# Binder design review: UPF0235 protein Meso_3232

The target is the UPF0235 protein Meso_3232 from Alphaproteobacteria.

Target sequence: MPPSSWSRRSKNGIEIFVRLTPKSSSDAIEGVTEGPDGQAFLKARVRAIPEAGKANEALERLLASALGVPRRDVAVSSGAASRRKTVSITGDAAPLIASLDTIAEKRQGGGASAET

Starting binder sequence: PSGKELLLAILREMEIYDFISRAKKLRERGGTPRDLYDFMAEVIKKDAENPYIARLYRLLLSMRDNEEFLRLLKIIVEGYGEDEEEVIRVIESQ

In silico complex, binder last:
Amino acid sequence: MPPSSWSRRSKNGIEIFVRLTPKSSSDAIEGVTEGPDGQAFLKARVRAIPEAGKANEALERLLASALGVPRRDVAVSSGAASRRKTVSITGDAAPLIASLDTIAEKRQGGGASAET
Amino acid sequence: PSGKELLLAILREMEIYDFISRAKKLRERGGTPRDLYDFMAEVIKKDAENPYIARLYRLLLSMRDNEEFLRLLKIIVEGYGEDEEEVIRVIESQ
């Protein structure tokens, strides 16, 4: 699956657009989806409840683990109260995008974890 | 969109745990639908840099004195739903 509008280059790395389902049975990246406005998202779910930033922190850990980057380099930069998240990832944009595309393609229609 | 359609869009797009928790507290303390409205506006505004959320926020502001919208919030405050899915189902049935 080619890169789409769900990621973009930023000053210090990339930003990705994630639609997060909290309070789920697993922490997983689930491929790409579209919202009702046609915006593309990386779909993800986490076990954490959507309380006191716990779901956002779990998403940050999931992405950091899946990409093999330091936790401090991954941060939810907008969407603190919505299911639509923008996530900043610090690093070299091209390798990060390639890794995310691989992860999204490999996990389309299923769950993902950092180990697999 | 109608007041019902707007409320459902907000409930489906936001992490509504805080809305439900606030409604439960208002129910226990005799709070009003206006109190829940004010809280929703405050929370949604935080994410209004997203264009779709900004549109929902502007529509919410236009509903401040809308009788249908406030009636729907009263249903949430008076509380027949315990979680997100129950709250959405109750509003959908209106």
């Amino acid at each position: 699956m080619p890169p789409s509008s769900w990621s973009r280059r930023s000053k210090n790395g990339i930003e990705i657009f994630v639609r997060l389902t909290p309070k789920s049975s697993s922490d997983a990246i689930e491929g790409v989806t579209e919202g009702p406005d046609g915006q593309a998202f990386l779909k993800a779910r986490v076990r954490a409840i959507p309380e006191a930033g716990k779901a956002n922190e779990a998403l940050e850990r999931l992405l950091a683990s899946a990409l093999g980057v330091p936790r401090r380099d991954v941060a939810v930069s907008s969407g603190a109260a919505s299911r639509r998240k923008t996530v900043s990832i610090t690093g070299d944009a091209a390798p990060l995008i390639a890794s995310l595309d691989t992860i999204a393609e490999k996990r389309q229609g299923g769950g993902a974890s950092a180990e697999t | 969109p109608s007041g019902k359609e707007l409320l459902l869009a907000i409930l489906r797009e936001m992490e509504i745990y805080d809305f439900i928790s606030r409604a439960k507290k208002l129910r226990e303390r005799g709070g009003t639908p206006r109190d829940l409205y004010d809280f929703m506006a405050e929370v949604i505004k935080k994410d209004a840099e997203n264009p779709y959320i900004a549109r929902l926020y502007r529509l919410l502001l236009s509903m401040r004195d809308n009788e249908e919208f406030l009636r729907l919030l009263k249903i949430i405050v008076e509380g027949y739903g315990e979680d997100e899915e129950e709250v959405i189902r109750v509003i959908e049935s209106q």

All structures and outcomes here are computed, with each design judged by a score of its predicted interface and none confirmed by experiment.

## E13D

Replacing Glu13 in the binder's first helix with aspartate makes the design far inferior to the start by the score. Glu13 forms salt bridges with target Arg19 and Arg84, and its backbone hydrogen-bonds to that of target Arg83. With Asp13, the model cannot place the binder reliably. The charge is unchanged, so the shorter reach is the likely problem.

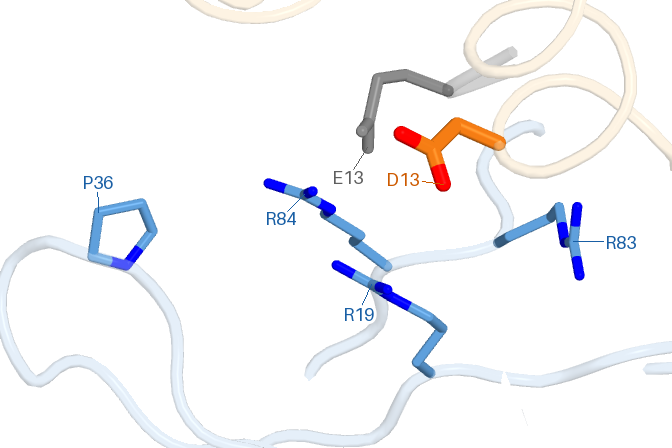
E13D beside target Arg19, Pro36, Arg83 and Arg84, with the old side chain in gray, the new one in orange and target residues in blue. Throughout, dashed lines are the polar contacts of just the one model drawn; the discussion ignores those that don't recur across predictions.

## D47L/E84Q

With D47L in helix 3 and E84Q in helix 6, the design is less likely to bind than the start, by the model. Binder Asp47 hydrogen-bonds to the backbone of target Ala80, Ala81 and Ser82, while binder Glu84 pairs with target Arg83. Leucine's side chain cannot make those hydrogen bonds, and glutamine has no charge. The predicted complex is uncertain, and either replacement could be responsible.

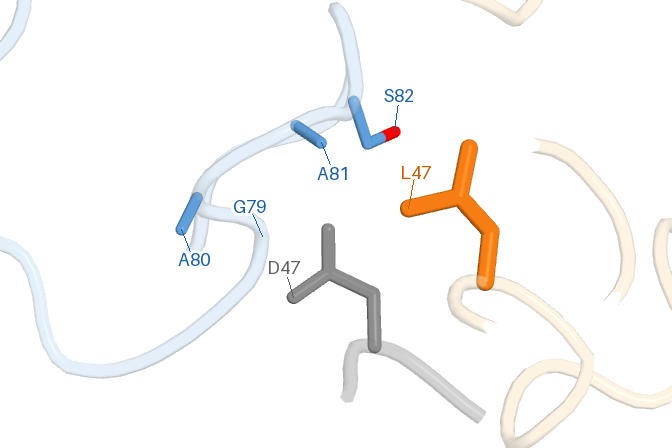
D47L beside target Gly79, Ala80, Ala81 and Ser82.

## E13Q/E15A

The score puts E13Q/E15A far below the start. Glu15, in the binder loop after helix 1, rests against target Pro50 and Ala81 and shares a backbone hydrogen bond with the latter. Alanine removes most of that side chain, while Gln13 gives up the charge that suits target Arg19 and Arg84. No dependable binding mode emerges, and the two effects cannot be separated.

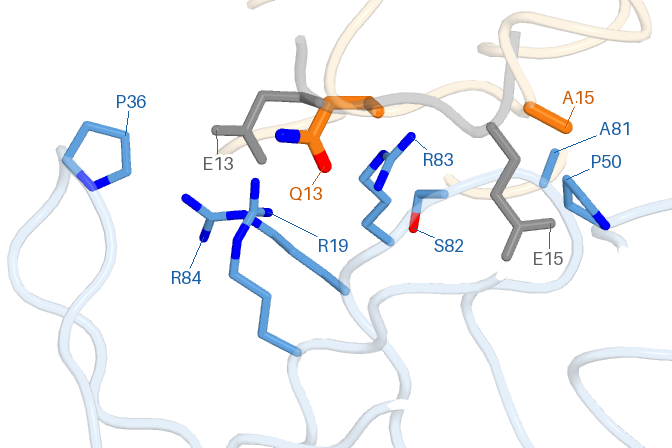
E13Q/E15A laid onto the earlier design's pose, near target Arg19, Pro50, Ala81 and Arg84.

## E13T

Threonine at binder position 13 is inferior to the starting glutamate by the score. The binder's placement becomes doubtful, plausibly because a short, neutral side chain cannot form the salt bridges to target Arg19 and Arg84. The contacts do not explain why it costs less than aspartate.

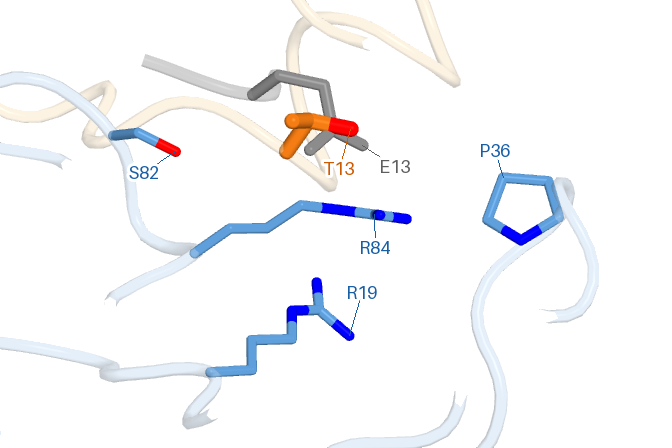
E13T among target Arg19, Pro36, Ser82 and Arg84.

## N50D

N50D, in the binder loop between helices 3 and 4, makes binding more likely than for the start, by the model. Asn50 only grazes target Arg84, whereas the similarly sized Asp50 forms a salt bridge with it, the probable source of the gain. Binder Glu13 also picks up contact with target Pro36 and a backbone hydrogen bond to Ser82, and binder Met14 gains one to target Arg83. N50D is carried forward.

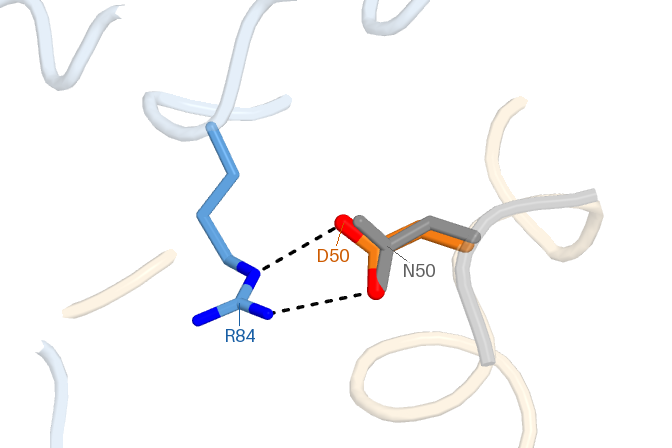
N50D next to target Arg84.

## Y52Q

Y52Q, in binder helix 4, is far inferior by the score to the best design so far. Tyr52 lies against target Pro36, Asp37 and Arg84, and with glutamine the model finds no convincing complex. A broad aromatic ring probably covers the proline and arginine in a way that a slim amide cannot.

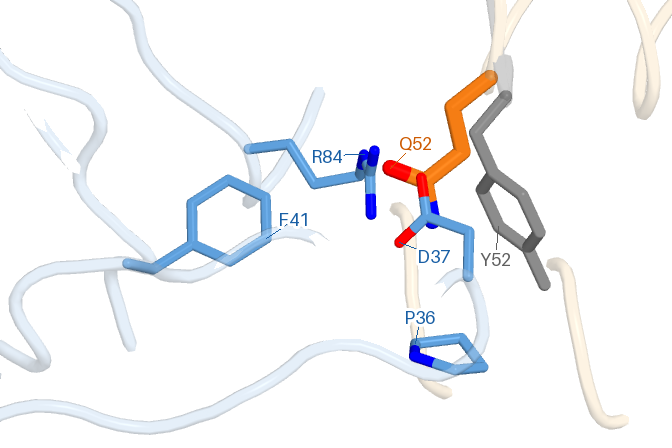
Y52Q laid onto the earlier design's pose, with target Pro36, Asp37, Phe41 and Arg84.

## Y17K

The model makes binding far less likely when lysine replaces Tyr17 in binder helix 2. In the best design so far, the tyrosine sits against the target loop of Ile49, Pro50 and Glu51. Lysine could in principle pair with that glutamate, yet the design has no reliable placement, which suggests that the ring's surface matters more.

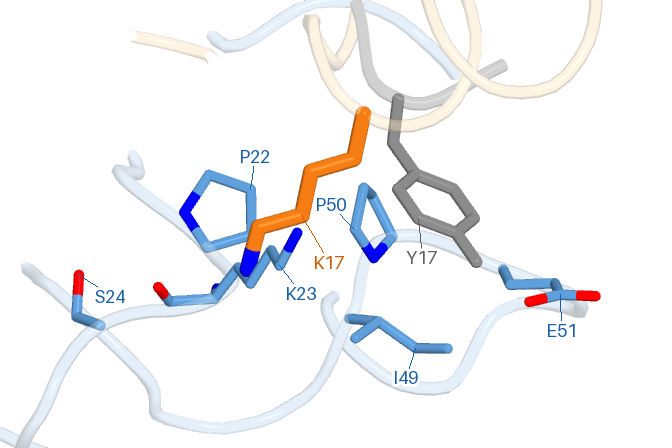
Y17K laid onto the earlier design's pose, near target Lys23, Ile49, Pro50 and Glu51.

## E15D/Y52E

Together, E15D and Y52E give a design far inferior by the score. Binder Glu15 at this stage touches target Pro50, Ala81 and Ser82 and forms a salt bridge with Lys85. Aspartate shortens its reach, while Y52E trades the ring for an acid that target Asp37 may repel. Either could account for the model's failure to settle on a complex.

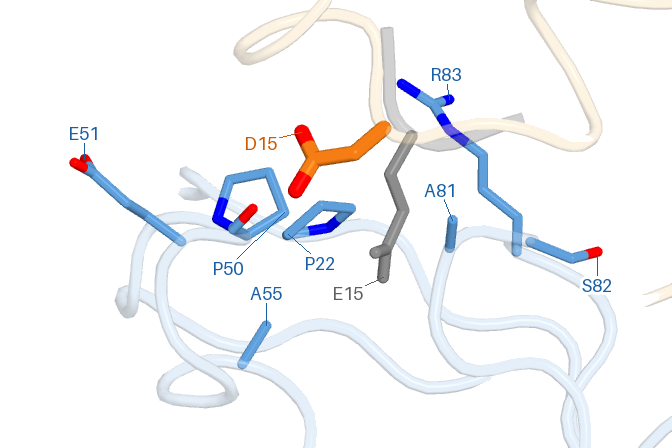
E15D laid onto the earlier design's pose, near target Pro50, Ala81, Ser82 and Arg83.

## D47S

Serine in place of binder Asp47 is superior by the score. Aspartate's hydrogen bonds to the backbone of target Ala80, Ala81 and Ser82 disappear, and Ser47 only brushes Gly79, Ala81 and Ser82. The contacts therefore do not explain the gain, although aspartate may fit this loop at some geometric cost. The best design so far becomes N50D/D47S.

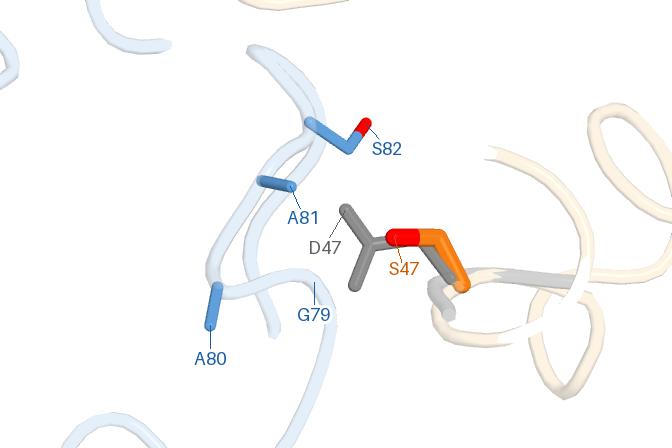
D47S alongside target Gly79, Ala80, Ala81 and Ser82.

## E15Y

E15Y leaves the design less likely to bind, by the model. Binder Tyr15 keeps the backbone bond to target Ala81 and spreads onto Pro22 and Arg83, but the salt bridge to target Lys85 gives way to a hydrogen bond. Binder Tyr17 gains contact with target Lys23, while binder Glu49 loses a hydrogen bond to target Ser78. The added surface apparently does not repay the lost polar interactions.

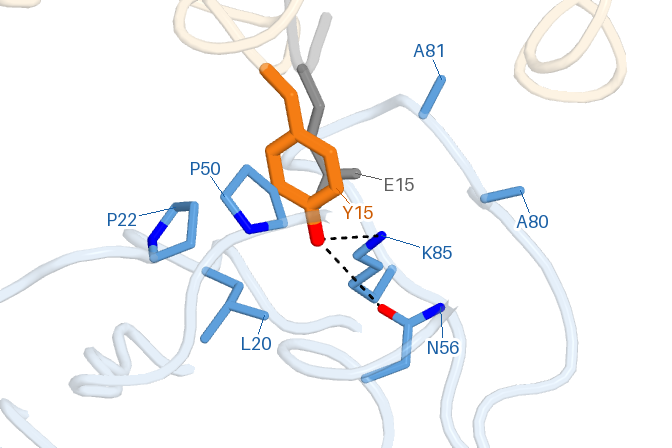
E15Y among target Pro22, Pro50, Ala81 and Lys85.

## D18I

By the score, D18I in binder helix 2 is about level with the best design so far. Asp18 has no consistent contact with the target, while Ile18 reaches target Ala81. This small nonpolar contact seems to add little alone, and the replacement is not kept at this step.

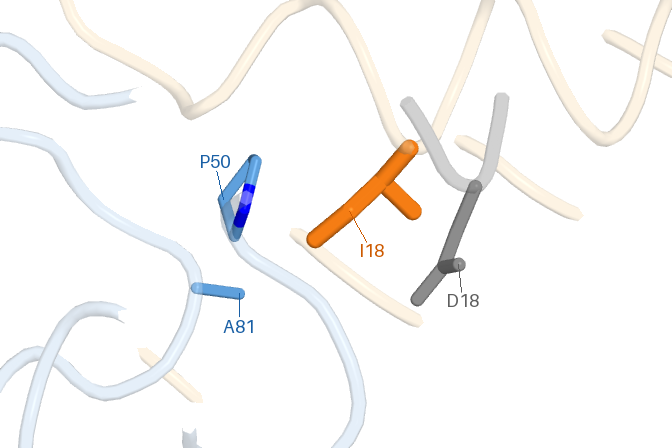
D18I near target Pro50 and Ala81.

## M14F

Phenylalanine in place of Met14, in the binder's loop after helix 1, is far inferior by the score. Both side chains touch target Ala81 and Ser82, but their neighbours change. Binder Glu13 loses its salt bridge to target Arg84 and its contact with Pro36, binder Glu15 stops packing against target Ala81, and binder Arg12 approaches the like charge of target Arg19. The rigid ring probably displaces the whole segment.

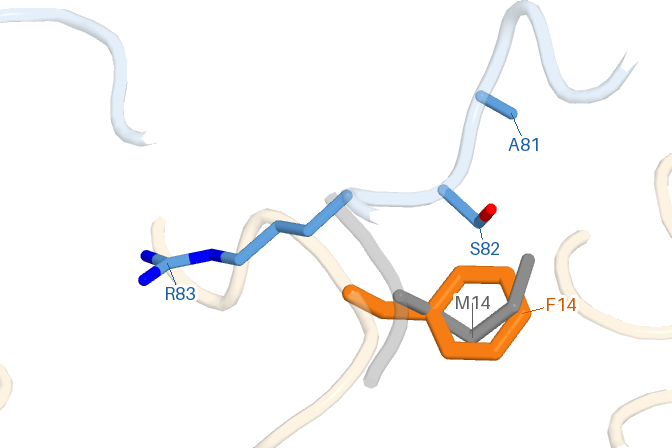
M14F beside target Ala81, Ser82 and Arg83.

## Y52H

With Y52H, the design is far less likely to bind, by the model. Binder His52 still meets target Asp37 and Arg84 but lacks tyrosine's contact with Pro36. An aromatic ring alone thus seems insufficient, and it may need to be large enough to reach the proline.

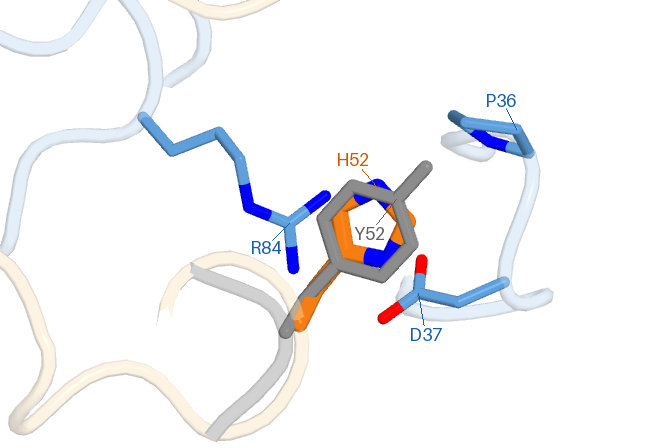
Y52H with target Pro36, Asp37 and Arg84.

## Y52Q with Ser47 present

Y52Q, now made in the N50D/D47S design, is again far inferior by the score. Without the tyrosine against target Pro36, Asp37 and Arg84, the binder's position is once more uncertain. The preference holds whether binder position 47 is aspartate or serine.

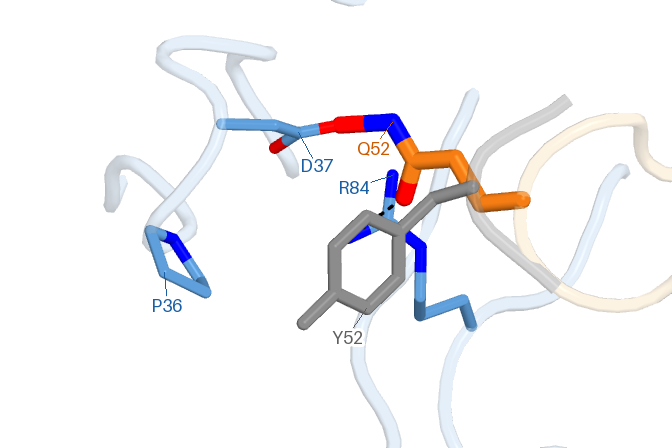
Y52Q beside target Pro36, Asp37 and Arg84.

## I16P/D18I

Combining I16P and D18I at the start of binder helix 2 gives a superior design by the score. Neither original residue contacts the target consistently, whereas Pro16 lightly touches target Arg83 and Ile18 rests on Ala81. Binder Glu15 switches its salt bridge from target Lys85 to Arg83 and gives up packing against Ala81 and Ser82.

Since D18I alone makes little difference, proline appears necessary for the gain, perhaps by stiffening the start of the helix. Whether it also needs Ile18 is untested. Both replacements are carried forward.

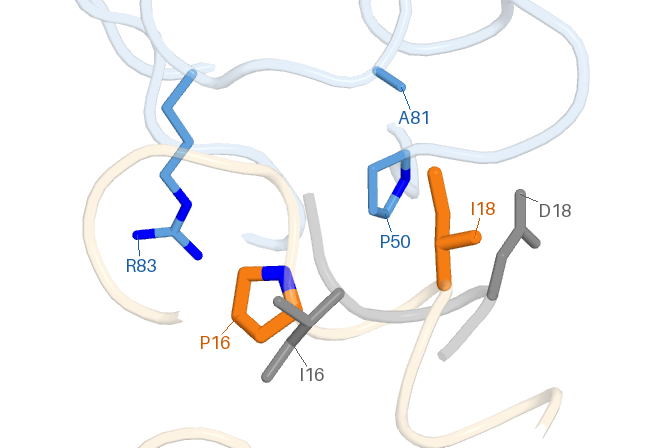
I16P/D18I near target Pro50, Ala81 and Arg83.

## E13I

Binding becomes far less likely with E13I, by the model. Binder Glu13 both packs against target Pro36 and Arg84 and bridges the charges of Arg19 and Arg84. Isoleucine could offer packing but no charge, and the design yields no trustworthy complex. Like the other replacements here, it suggests a need for length and negative charge together.

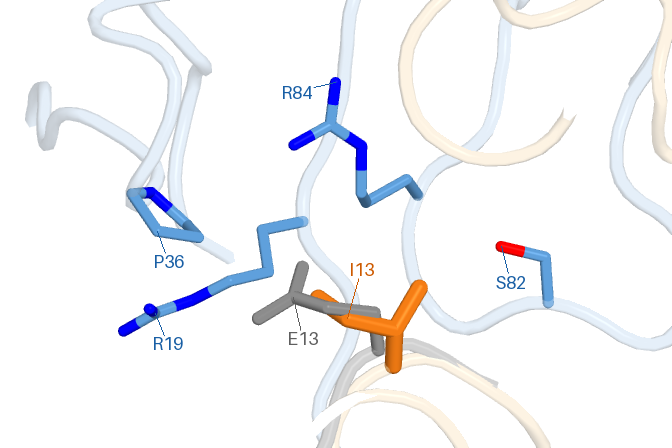
E13I among target Arg19, Pro36, Ser82 and Arg84.

## S47E

S47E is superior by the score to the best design so far. Where binder Ser47 only skims the target loop, Glu47 lies against Gly79 and Ala81 and hydrogen-bonds to the backbone of Gly79, Ala80 and Ala81. Binder Met14 loses its contact with target Ser82. Because serine outperforms aspartate in an earlier design, charge alone is an unlikely explanation, and the longer glutamate may reach the backbone with less strain. S47E is kept.

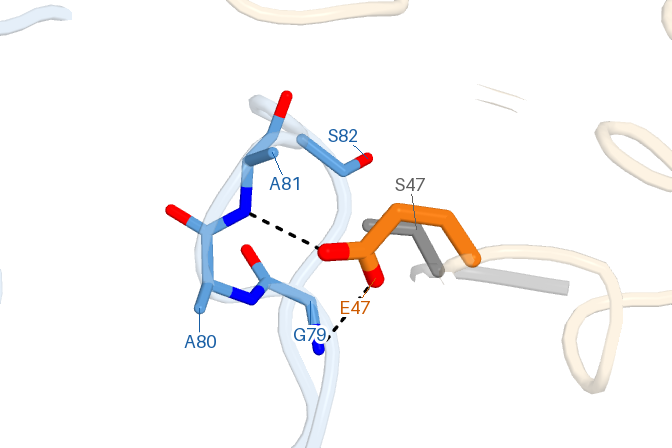
S47E beside target Gly79, Ala80, Ala81 and Ser82.

## Y52R

Arginine at binder position 52 is far inferior to tyrosine by the score. Although it might pair with target Asp37, it removes the ring from Pro36 and could repel target Arg84. The model cannot place this binder with confidence, so these reasons remain inferences.

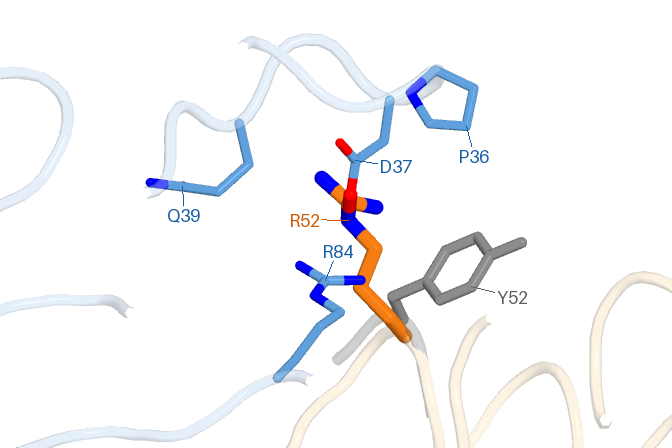
Y52R near target Pro36, Asp37, Gln39 and Arg84.

## E15D

E15D on its own makes the design far less likely to bind, by the model. Binder Asp15 retains the contact with target Pro50 and the backbone bond to Ala81, but loses the salt bridge to Arg83. Binder Pro16 and Ile18 also lose their contacts with target Arg83 and Ala81, although binder Met14 regains target Ser82. Glutamate's extra carbon probably provides the reach that keeps this segment seated.

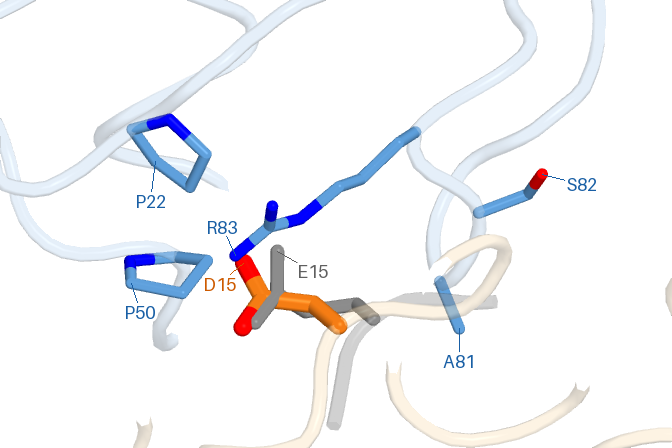
E15D among target Pro22, Pro50, Ala81, Ser82 and Arg83.

## The final design and what the target favors

The best design overall carries I16P/D18I/D47E/N50D and is far superior to the start by the score, with a confidently predicted interface.

Final binder sequence: PSGKELLLAILREMEPYIFISRAKKLRERGGTPRDLYDFMAEVIKKEAEDPYIARLYRLLLSMRDNEEFLRLLKIIVEGYGEDEEEVIRVIESQ

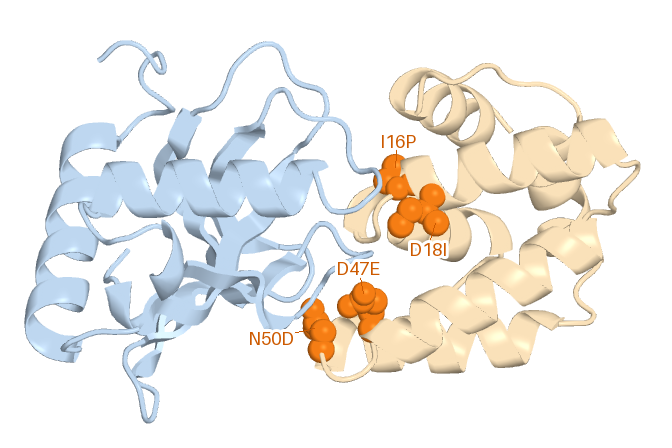
The whole final complex, with the target in pale blue, the binder in pale orange and side chains that differ from the start as orange spheres.

The predictions favor a binder that meets the target's arginines with acids of suitable length. Binder Glu13 bridges target Arg19 and Arg84, binder Asp50 also pairs with Arg84, and binder Glu15 reaches target Arg83. Backbone hydrogen bonds from Glu13 and Glu15 fasten the binder to target Arg83 and Ala81. The backbone of target Gly79 to Ala81 is best served by glutamate at binder position 47, among the residues tried.

The model also favors two binder tyrosines against target prolines: Tyr52 at Pro36, Asp37 and Arg84, and Tyr17 at Pro50 and Glu51. It prefers flexible methionine to phenylalanine at binder position 14, and favors Pro16 together with Ile18 at the start of helix 2.

The predictions argue against shortening or neutralizing binder Glu13 or Glu15, putting lysine at position 17, or exchanging Tyr52 for a smaller ring, an amide or a charged side chain. More contact is not reliably better, as Tyr15 and Asp47 show, and the preferred side chains appear to be those that match the target in reach as well as chemistry.